Interviewer: The site on this target, the protein component of ribonuclease P from Actinomycetota, is rich in arginine and lysine. A binder must accommodate their positive tips, their greasy stems and the polar backbone between them.

The target sequence: MLARGNRMRNSQDFRQTIRSGKRSARPTLVAHVVPGGSGYTSVGFVVSKAVGPAVVRNRVKRRLRHLMRDRIERLPPGSRLVIRALPESARHSASSLCRDLDGALAKCGVL

The starting antibody Fv, numbered sequentially along each chain: VH: QVQLVQSGAEVKKPGASVKVSCKASGYDSISSWIHWVRQAPGQGLEWMGYILLILGYTKYNEKFKGKATMTSDTSASTAYMELSSLRSDDTAVYYCARELNNDGILGYWGQGTTVTVSS VL: DIVMTQSPSTLSASVGDRVTITCKASQSIDYDVAWYQQKPGKAPKLLISDATTLQSGVPSRFSGSGSGTEFTLTISSLQPDDFATYFCQQDFGPSLTFGQGTKLEIK

Computed backbone of the complex, before any changes:
Amino acid sequence: MLARGNRMRNSQDFRQTIRSGKRSARPTLVAHVVPGGSGYTSVGFVVSKAVGPAVVRNRVKRRLRHLMRDRIERLPPGSRLVIRALPESARHSASSLCRDLDGALAKCGVL
Amino acid sequence: QVQLVQSGAEVKKPGASVKVSCKASGYDSISSWIHWVRQAPGQGLEWMGYILLILGYTKYNEKFKGKATMTSDTSASTAYMELSSLRSDDTAVYYCARELNNDGILGYWGQGTTVTVSS
Amino acid sequence: DIVMTQSPSTLSASVGDRVTITCKASQSIDYDVAWYQQKPGKAPKLLISDATTLQSGVPSRFSGSGSGTEFTLTISSLQPDDFATYFCQQDFGPSLTFGQGTKLEIK
Repeated sequence: MLARGNRMRNSQDFRQTIRSGKRSARPTLVAHVVPGGSGYTSVGFVVSKAVGPAVVRNRVKRRLRHLMRDRIERLPPGSRLVIRALPESARHSASSLCRDLDGALAKCGVL
Repeated sequence: QVQLVQSGAEVKKPGASVKVSCKASGYDSISSWIHWVRQAPGQGLEWMGYILLILGYTKYNEKFKGKATMTSDTSASTAYMELSSLRSDDTAVYYCARELNNDGILGYWGQGTTVTVSS
Repeated sequence: DIVMTQSPSTLSASVGDRVTITCKASQSIDYDVAWYQQKPGKAPKLLISDATTLQSGVPSRFSGSGSGTEFTLTISSLQPDDFATYFCQQDFGPSLTFGQGTKLEIK
């Protein structure tokens, strides 16, 4: 699982990352990435009610946290990321989320 | 109004260097993702790389690593591109461009800077 | 790099004609294509983003279509102001690439 020190919690950090970050949309998710900076790399997840009921949203969020755990050490130190799940994420496999996440991070220049 | 204003035309000899500037103005200009695009005479558009103005984070097209150096000055809202060891085939118009929605779509363009390299 | 192959290289047409320019990507890139118009001595101008989204101020005679690997720019009734060079561009990968361009000339 993604370490607690790498989880974005501050609403200002979410807002800044979405506003200024490089944006990449894929069928199951949108990534916003500000590469590099001071402090720990942090990742926030946005999984709205449009994705589904709470059980489905929690499953999608857990999958995305797991995928980011395996990538966090390869990102530029101090990066800030927001990963927004799209409704299609509830209907696609974990491998589709993995493909989309990797493509989005590659477009954003960080993997 | 979003605007990108570039420095003026340059004439250089082979072996020299040149530094082109691109001043960004308008809404949220220091958060700009600024790209550099080259167009040789009679040729198409060729992407050189980008810089995030506020952080100086860069990505280069591999073709231009070692040739081009991108920097930024956030206090002046200005991106720079320096070309080193100029050759005659570096003669081109160099554009800066700003992303529309931080998504790689080049919505705003500078007027271009002509760099001529001749013996 | 994702190669964008644009065709034709040159297109001769008359005012009032319907013209179509095609751009083919070397891999699937979803809808991540932009189209630009460039007149001599001028910077490129963004016409269409995300394969189909017409930019503000661009005449409605311009349209884009396609997804995956094949994309088209269509001008439904060619006007004198439309004689220019047109470029496609992908923004799917980590590096941007442009098509070679299509010069649209008056016949």

What does the comparison rest on?

Designer: All structures and outcomes are computed predictions, unconfirmed by experiment. Each trial is compared with the working design, the best so far.

Interviewer: What does heavy-chain Asp28→Gln/light-chain Asp91→Trp do?

Designer: It is predicted to be tolerated, with no gain, so the working design stays. Salt bridges to target Arg19 and Lys107 give way to packing on the same residues. Light-chain Asp32 picks up a bridge to Lys107, which may compensate.

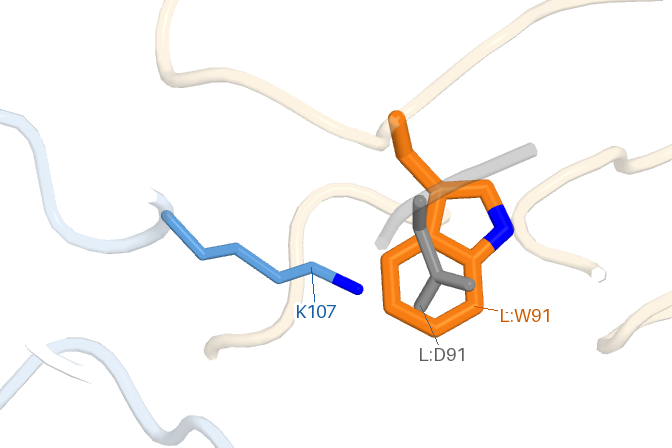
Light-chain Asp91→Trp beside target Lys107, with the old side chain gray, the new orange and the target blue. The close-ups each come from a single predicted structure, whose polar contacts are dashed; only those that persist from model to model count as bonds in the text.

Interviewer: And heavy-chain His35→Glu/Tyr57→Phe?

Designer: The pair badly underperforms in silico. His35 only grazes target Lys22, while Tyr57 rests on target Pro35 and hydrogen-bonds to the Gly109 backbone. Phenylalanine lacks the hydroxyl, but the variant has no reliable pose, and neither mutation can be singled out.

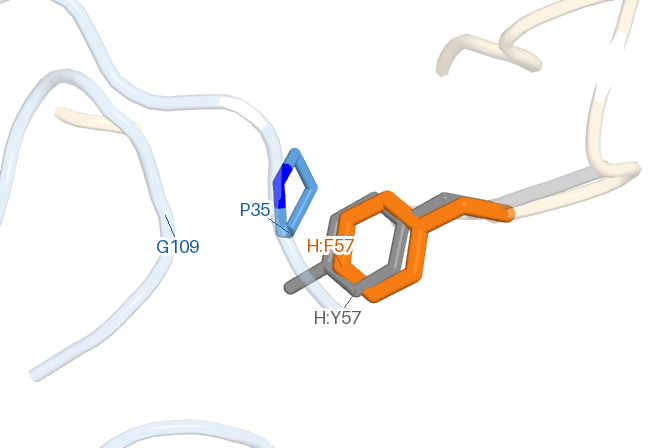
Heavy-chain Tyr57→Phe, overlaid on the earlier pose, with target Pro35 and Gly109.

Interviewer: What about light-chain Phe92→Asp?

Designer: It is predicted to be damaging. Phenylalanine lies against target Arg26 and hydrogen-bonds to it through its own backbone. Aspartate keeps neither contact, and light-chain Asp32 loses its bridge to Arg26. A ring seems to suit this spot better than another charge.

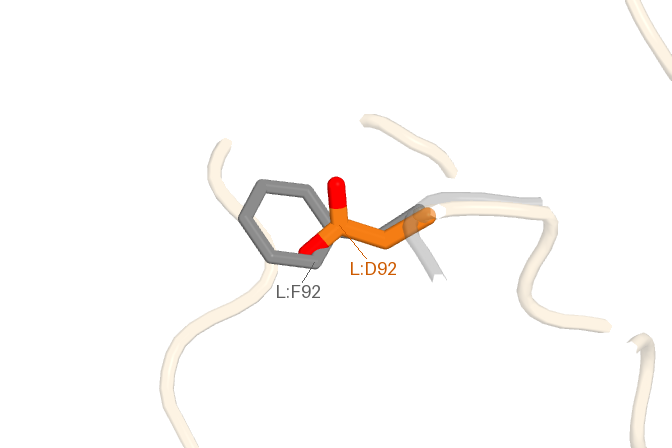
Light-chain Phe92→Asp, with the old binder overlaid on the new pose.

Interviewer: How does heavy-chain Asn102→Glu fare?

Designer: It underperforms severely in silico. Asn102 hydrogen-bonds to the target backbone at Arg19, Ser20, Gly21 and Arg23. Glutamate's side chain is longer and cannot donate hydrogen bonds, which may explain why no convincing complex emerges.

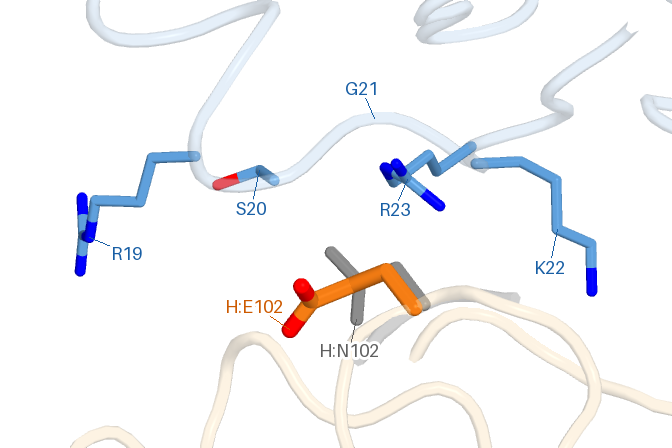
Heavy-chain Asn102→Glu, overlaid on the earlier pose, with target Arg19 through Arg23.

Interviewer: And heavy-chain Trp33→Tyr?

Designer: This is predicted to be very damaging. Tryptophan spans target Gly21, Lys22 and Pro35 while hydrogen-bonding to the Ser20 backbone. Tyrosine leaves the pose uncertain, probably because its smaller ring cannot do both jobs.

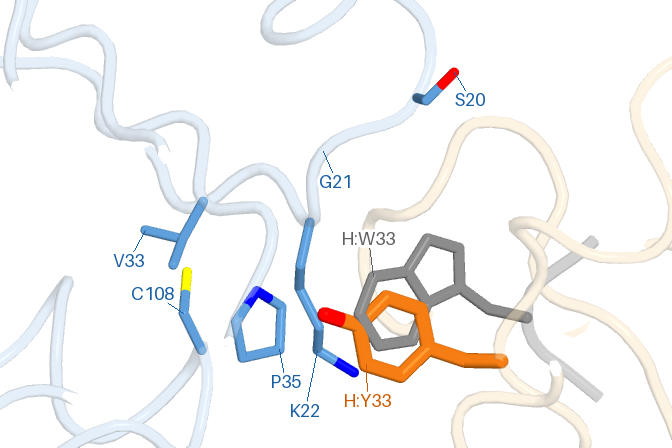
Heavy-chain Trp33→Tyr with target Ser20, Gly21, Lys22 and Pro35.

Interviewer: What happens with heavy-chain Tyr57→Trp?

Designer: It outperforms the working design in silico and replaces it. Tryptophan keeps the contact with target Pro35 and trades the hydrogen bond to Gly109 for packing. Its broad ring plausibly covers the glycine's exposed backbone better.

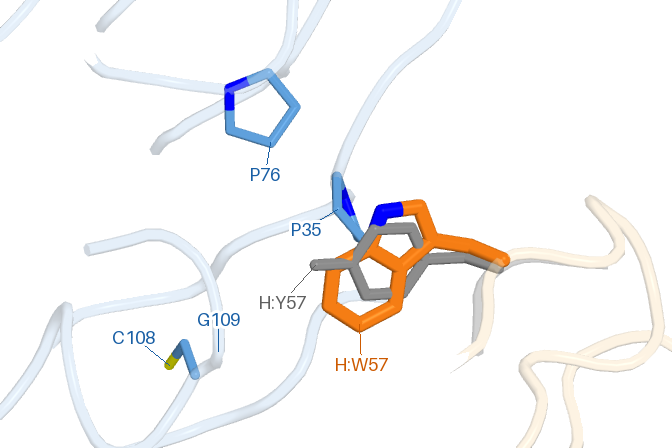
Heavy-chain Tyr57→Trp with target Pro35, Cys108 and Gly109.

Interviewer: And heavy-chain Ile105→Val/light-chain Phe92→Tyr?

Designer: The pair is predicted to be advantageous, and both are carried forward. Neither residue at heavy-chain 105 steadily touches the target, and Tyr92 keeps phenylalanine's packing and backbone hydrogen bond with target Arg26. The contacts do not explain the gain.

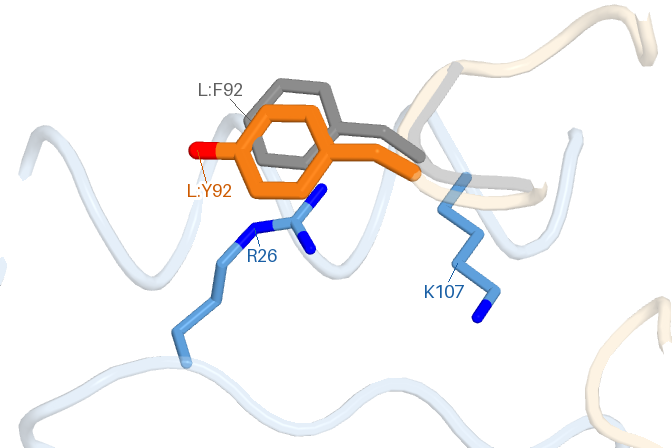
Light-chain Phe92→Tyr with target Arg26 and Lys107.

Interviewer: What about heavy-chain Trp33→Gln/light-chain Asp91→Val?

Designer: In silico it underperforms by a wide margin, with no dependable pose. It removes both the ring covering target Gly21, Lys22 and Pro35 and the charge paired with target Lys107. Either loss could matter.

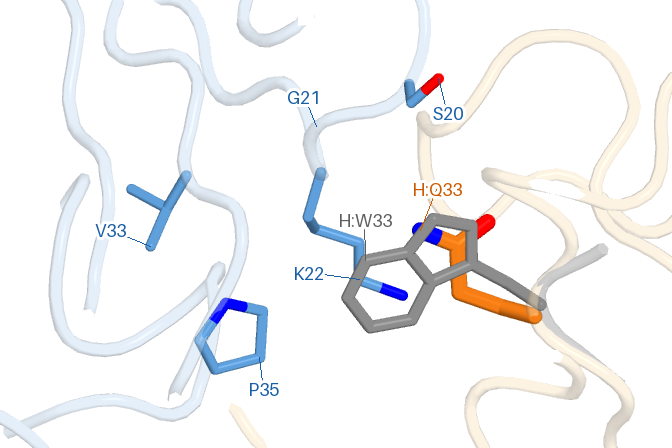
Heavy-chain Trp33→Gln, overlaid on the earlier pose, with target Gly21, Lys22 and Pro35.

Interviewer: And light-chain Gly93→Asp?

Designer: It is predicted to be highly damaging. Glycine just brushes target Lys107, and aspartate finds no steady partner. Light-chain Tyr92 loses its hydrogen bond to target Arg26, and heavy-chain Trp57 its contact with target Gly109. Glycine may permit a loop shape that aspartate disturbs.

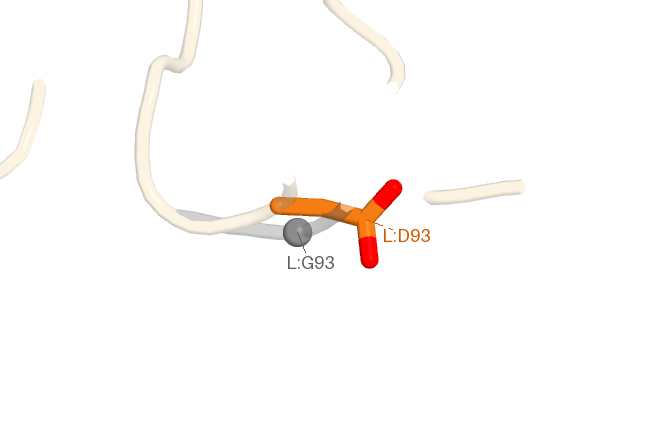
Light-chain Gly93→Asp, with the old binder overlaid on the new pose.

Interviewer: How does heavy-chain Trp33→Tyr/Trp57→Arg compare?

Designer: It greatly underperforms in silico and cannot be placed reliably. Both tryptophans that meet target Pro35 are gone. Since Trp33→Tyr fares similarly alone, this trial says little about arginine.

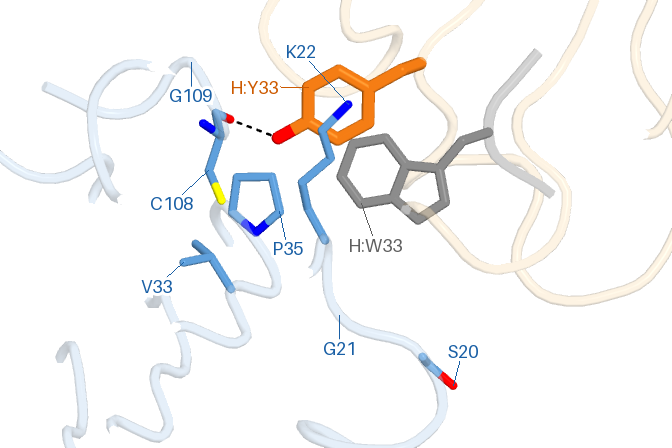
Heavy-chain Trp33→Tyr with target Ser20, Lys22, Pro35 and Gly109.

Interviewer: And heavy-chain Asp28→Gly/Trp57→Arg?

Designer: That pair is predicted to be damaging. Glycine gives up the salt bridge to target Arg19. Arginine replaces packing on target Pro35 and Gly109 with hydrogen bonds to the Pro35 and Gly36 backbone, which apparently do not repay the combined losses.

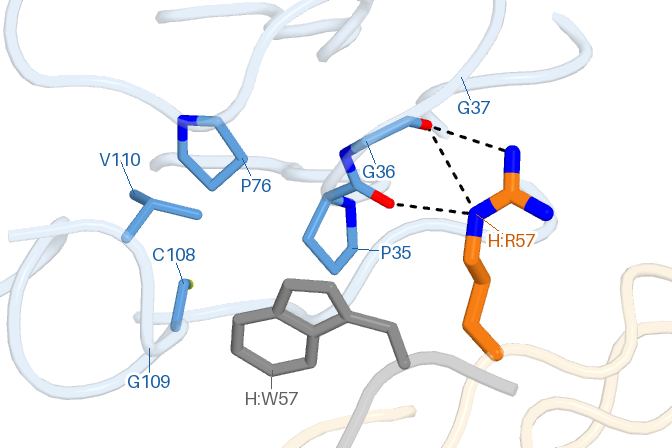
Heavy-chain Trp57→Arg with target Pro35, Gly36 and Gly109.

Interviewer: What of heavy-chain Trp33→Tyr/Trp57→Thr?

Designer: It underperforms sharply in silico, leaving the pose unresolved. Threonine offers much less surface to target Pro35 and Gly109, though Trp33→Tyr could account for the drop by itself.

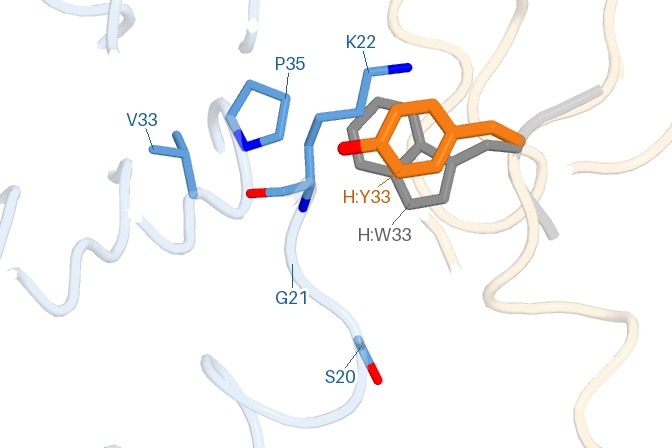
Heavy-chain Trp33→Tyr, overlaid on the earlier pose, with target Ser20, Lys22 and Pro35.

Interviewer: And heavy-chain Asn101→Pro/light-chain Tyr92→Ala?

Designer: Together they are predicted to be severely damaging. Alanine removes the ring against target Arg26. Asn101 hardly reaches target Arg23, but proline could distort the loop carrying heavy-chain Asn102. Without a trustworthy pose, both explanations are tentative.

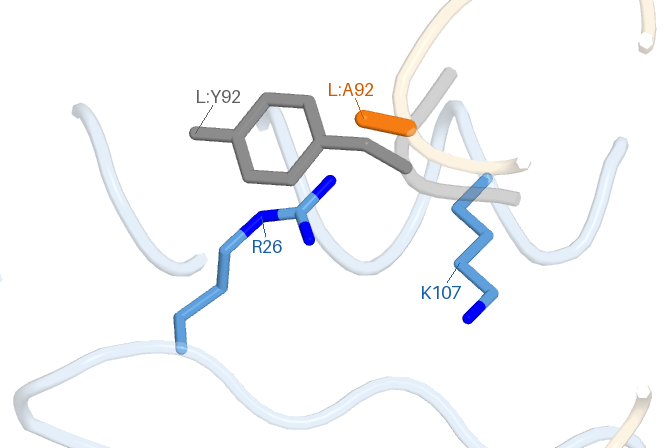
Light-chain Tyr92→Ala, overlaid on the earlier pose, with target Arg26 and Lys107.

Interviewer: What does heavy-chain Trp33→Tyr/light-chain Tyr92→Leu give?

Designer: A variant that heavily underperforms in silico, with no settled placement. Leucine lacks the flat face that tyrosine presents to target Arg26, but its effect cannot be separated from that of Trp33→Tyr.

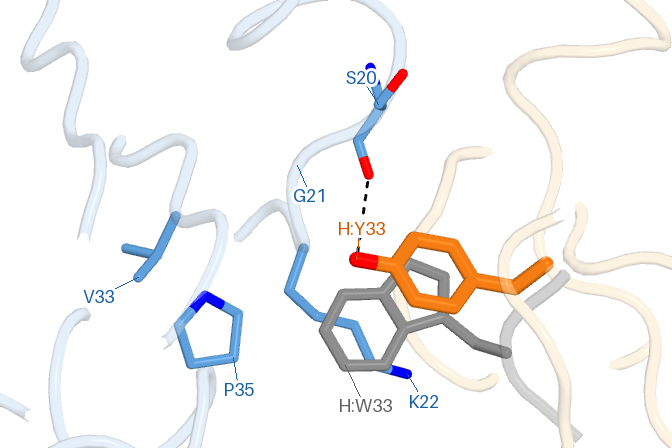
Heavy-chain Trp33→Tyr with target Ser20, Gly21, Lys22 and Pro35.

Interviewer: And heavy-chain Ser31→Ile/His35→Asp?

Designer: This outperforms in silico and becomes the working design. Where serine only skims target Ser20, isoleucine packs against both Arg19 and Ser20. Asp35 has no steady contact in place of histidine's faint one with target Lys22. The added packing may explain the gain, although neither mutation appears alone.

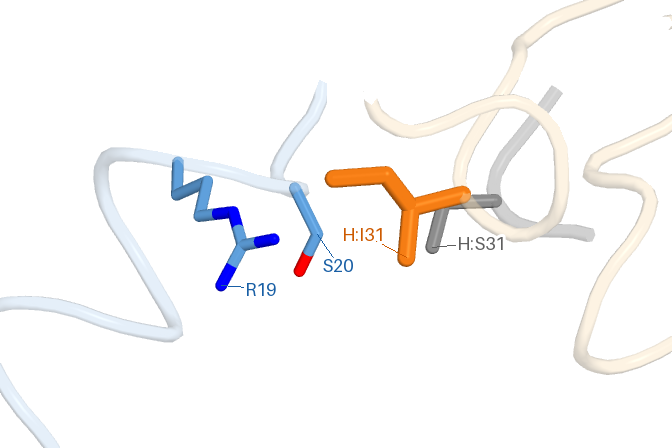
Heavy-chain Ser31→Ile with target Arg19 and Ser20.

Interviewer: What about heavy-chain Ile31→Val?

Designer: It is predicted to be neutral, so isoleucine stays. The shorter valine keeps target Ser20 but loses Arg19, suggesting that the extra reach matters little.

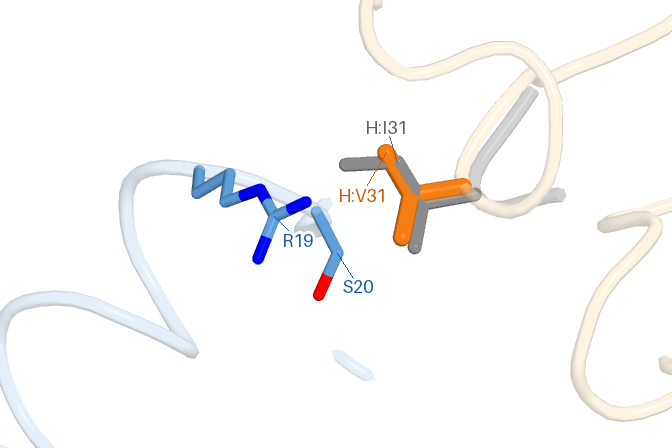
Heavy-chain Ile31→Val with target Arg19 and Ser20.

Interviewer: And heavy-chain Asp103→Trp?

Designer: It is predicted to be strongly damaging, and no clear pose results. Asp103 hydrogen-bonds to target Lys107 through its own backbone. Tryptophan could in principle do that too, so crowding or the lost negative charge is a likelier cause.

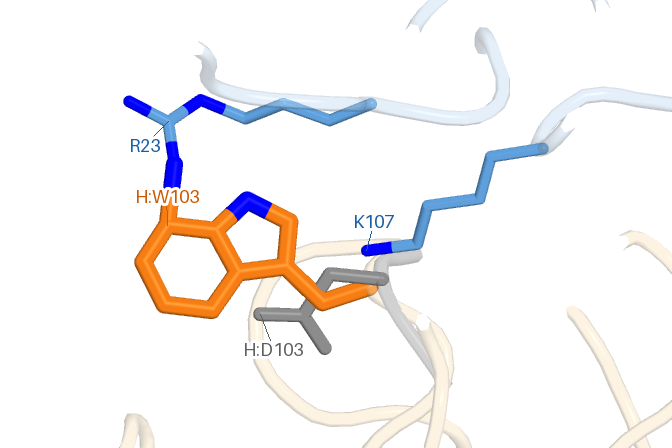
Heavy-chain Asp103→Trp with target Arg23 and Lys107.

Interviewer: How does heavy-chain Lys59→Ala fare?

Designer: It underperforms in silico. Lysine makes only glancing contact with target Gly109 and alanine makes no steady one, so the contacts offer little explanation.

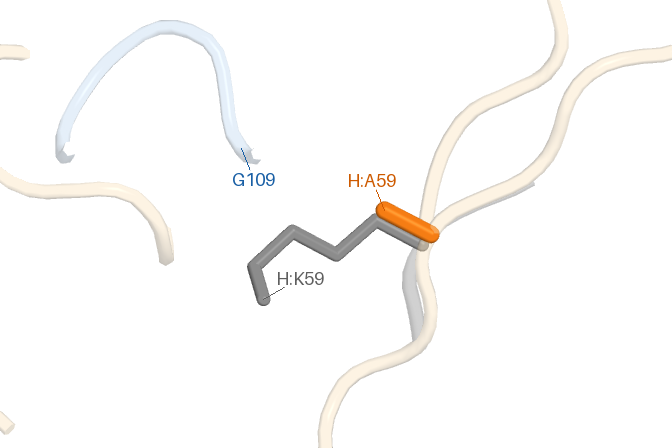
Heavy-chain Lys59→Ala with target Gly109.

Interviewer: Which design ranks highest overall?

Designer: The one carrying heavy-chain Ser31→Ile/His35→Asp/Tyr57→Trp/Ile105→Val and light-chain Phe92→Tyr. It far outperforms the start in silico, with a confidently predicted interface.

Its sequence: VH: QVQLVQSGAEVKKPGASVKVSCKASGYDSIISWIDWVRQAPGQGLEWMGYILLILGWTKYNEKFKGKATMTSDTSASTAYMELSSLRSDDTAVYYCARELNNDGVLGYWGQGTTVTVSS VL: DIVMTQSPSTLSASVGDRVTITCKASQSIDYDVAWYQQKPGKAPKLLISDATTLQSGVPSRFSGSGSGTEFTLTISSLQPDDFATYFCQQDYGPSLTFGQGTKLEIK

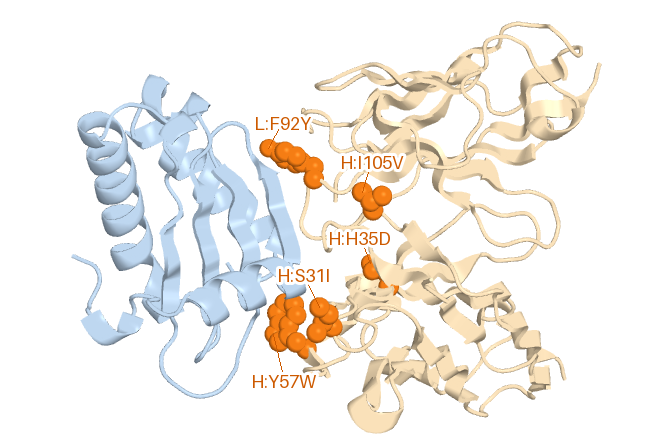
The whole final complex, with the target pale blue, the binder pale orange and side chains that differ from the start as orange spheres.

Interviewer: So what does this target want from a binder?

Designer: The predictions favor broad rings and hydrogen bonds to the target backbone. On the heavy chain, that means Trp33 over target Ser20 to Lys22 and Pro35, Trp57 against target Pro35 and Gly109, and the short amide of Asn102 along the backbone from target Arg19 to Arg23. They also favor an aromatic residue at light-chain 92 against target Arg26, and possibly a branched hydrophobic one at heavy-chain 31.

Acidic side chains meet the positive charges: heavy-chain Asp28 and Glu99 pair with target Arg19 and Lys22, and light-chain Asp32 and Asp91 with target Arg26 and Lys107. The Asp28 and Asp91 bridges can be traded together for packing with little predicted change.

Yet a basic target does not welcome acid everywhere. The predictions disfavor aspartate at light-chain 92 or 93 and glutamate at heavy-chain 102. They also argue against shrinking heavy-chain Trp33 or Lys59, or placing a bulky ring at heavy-chain 103.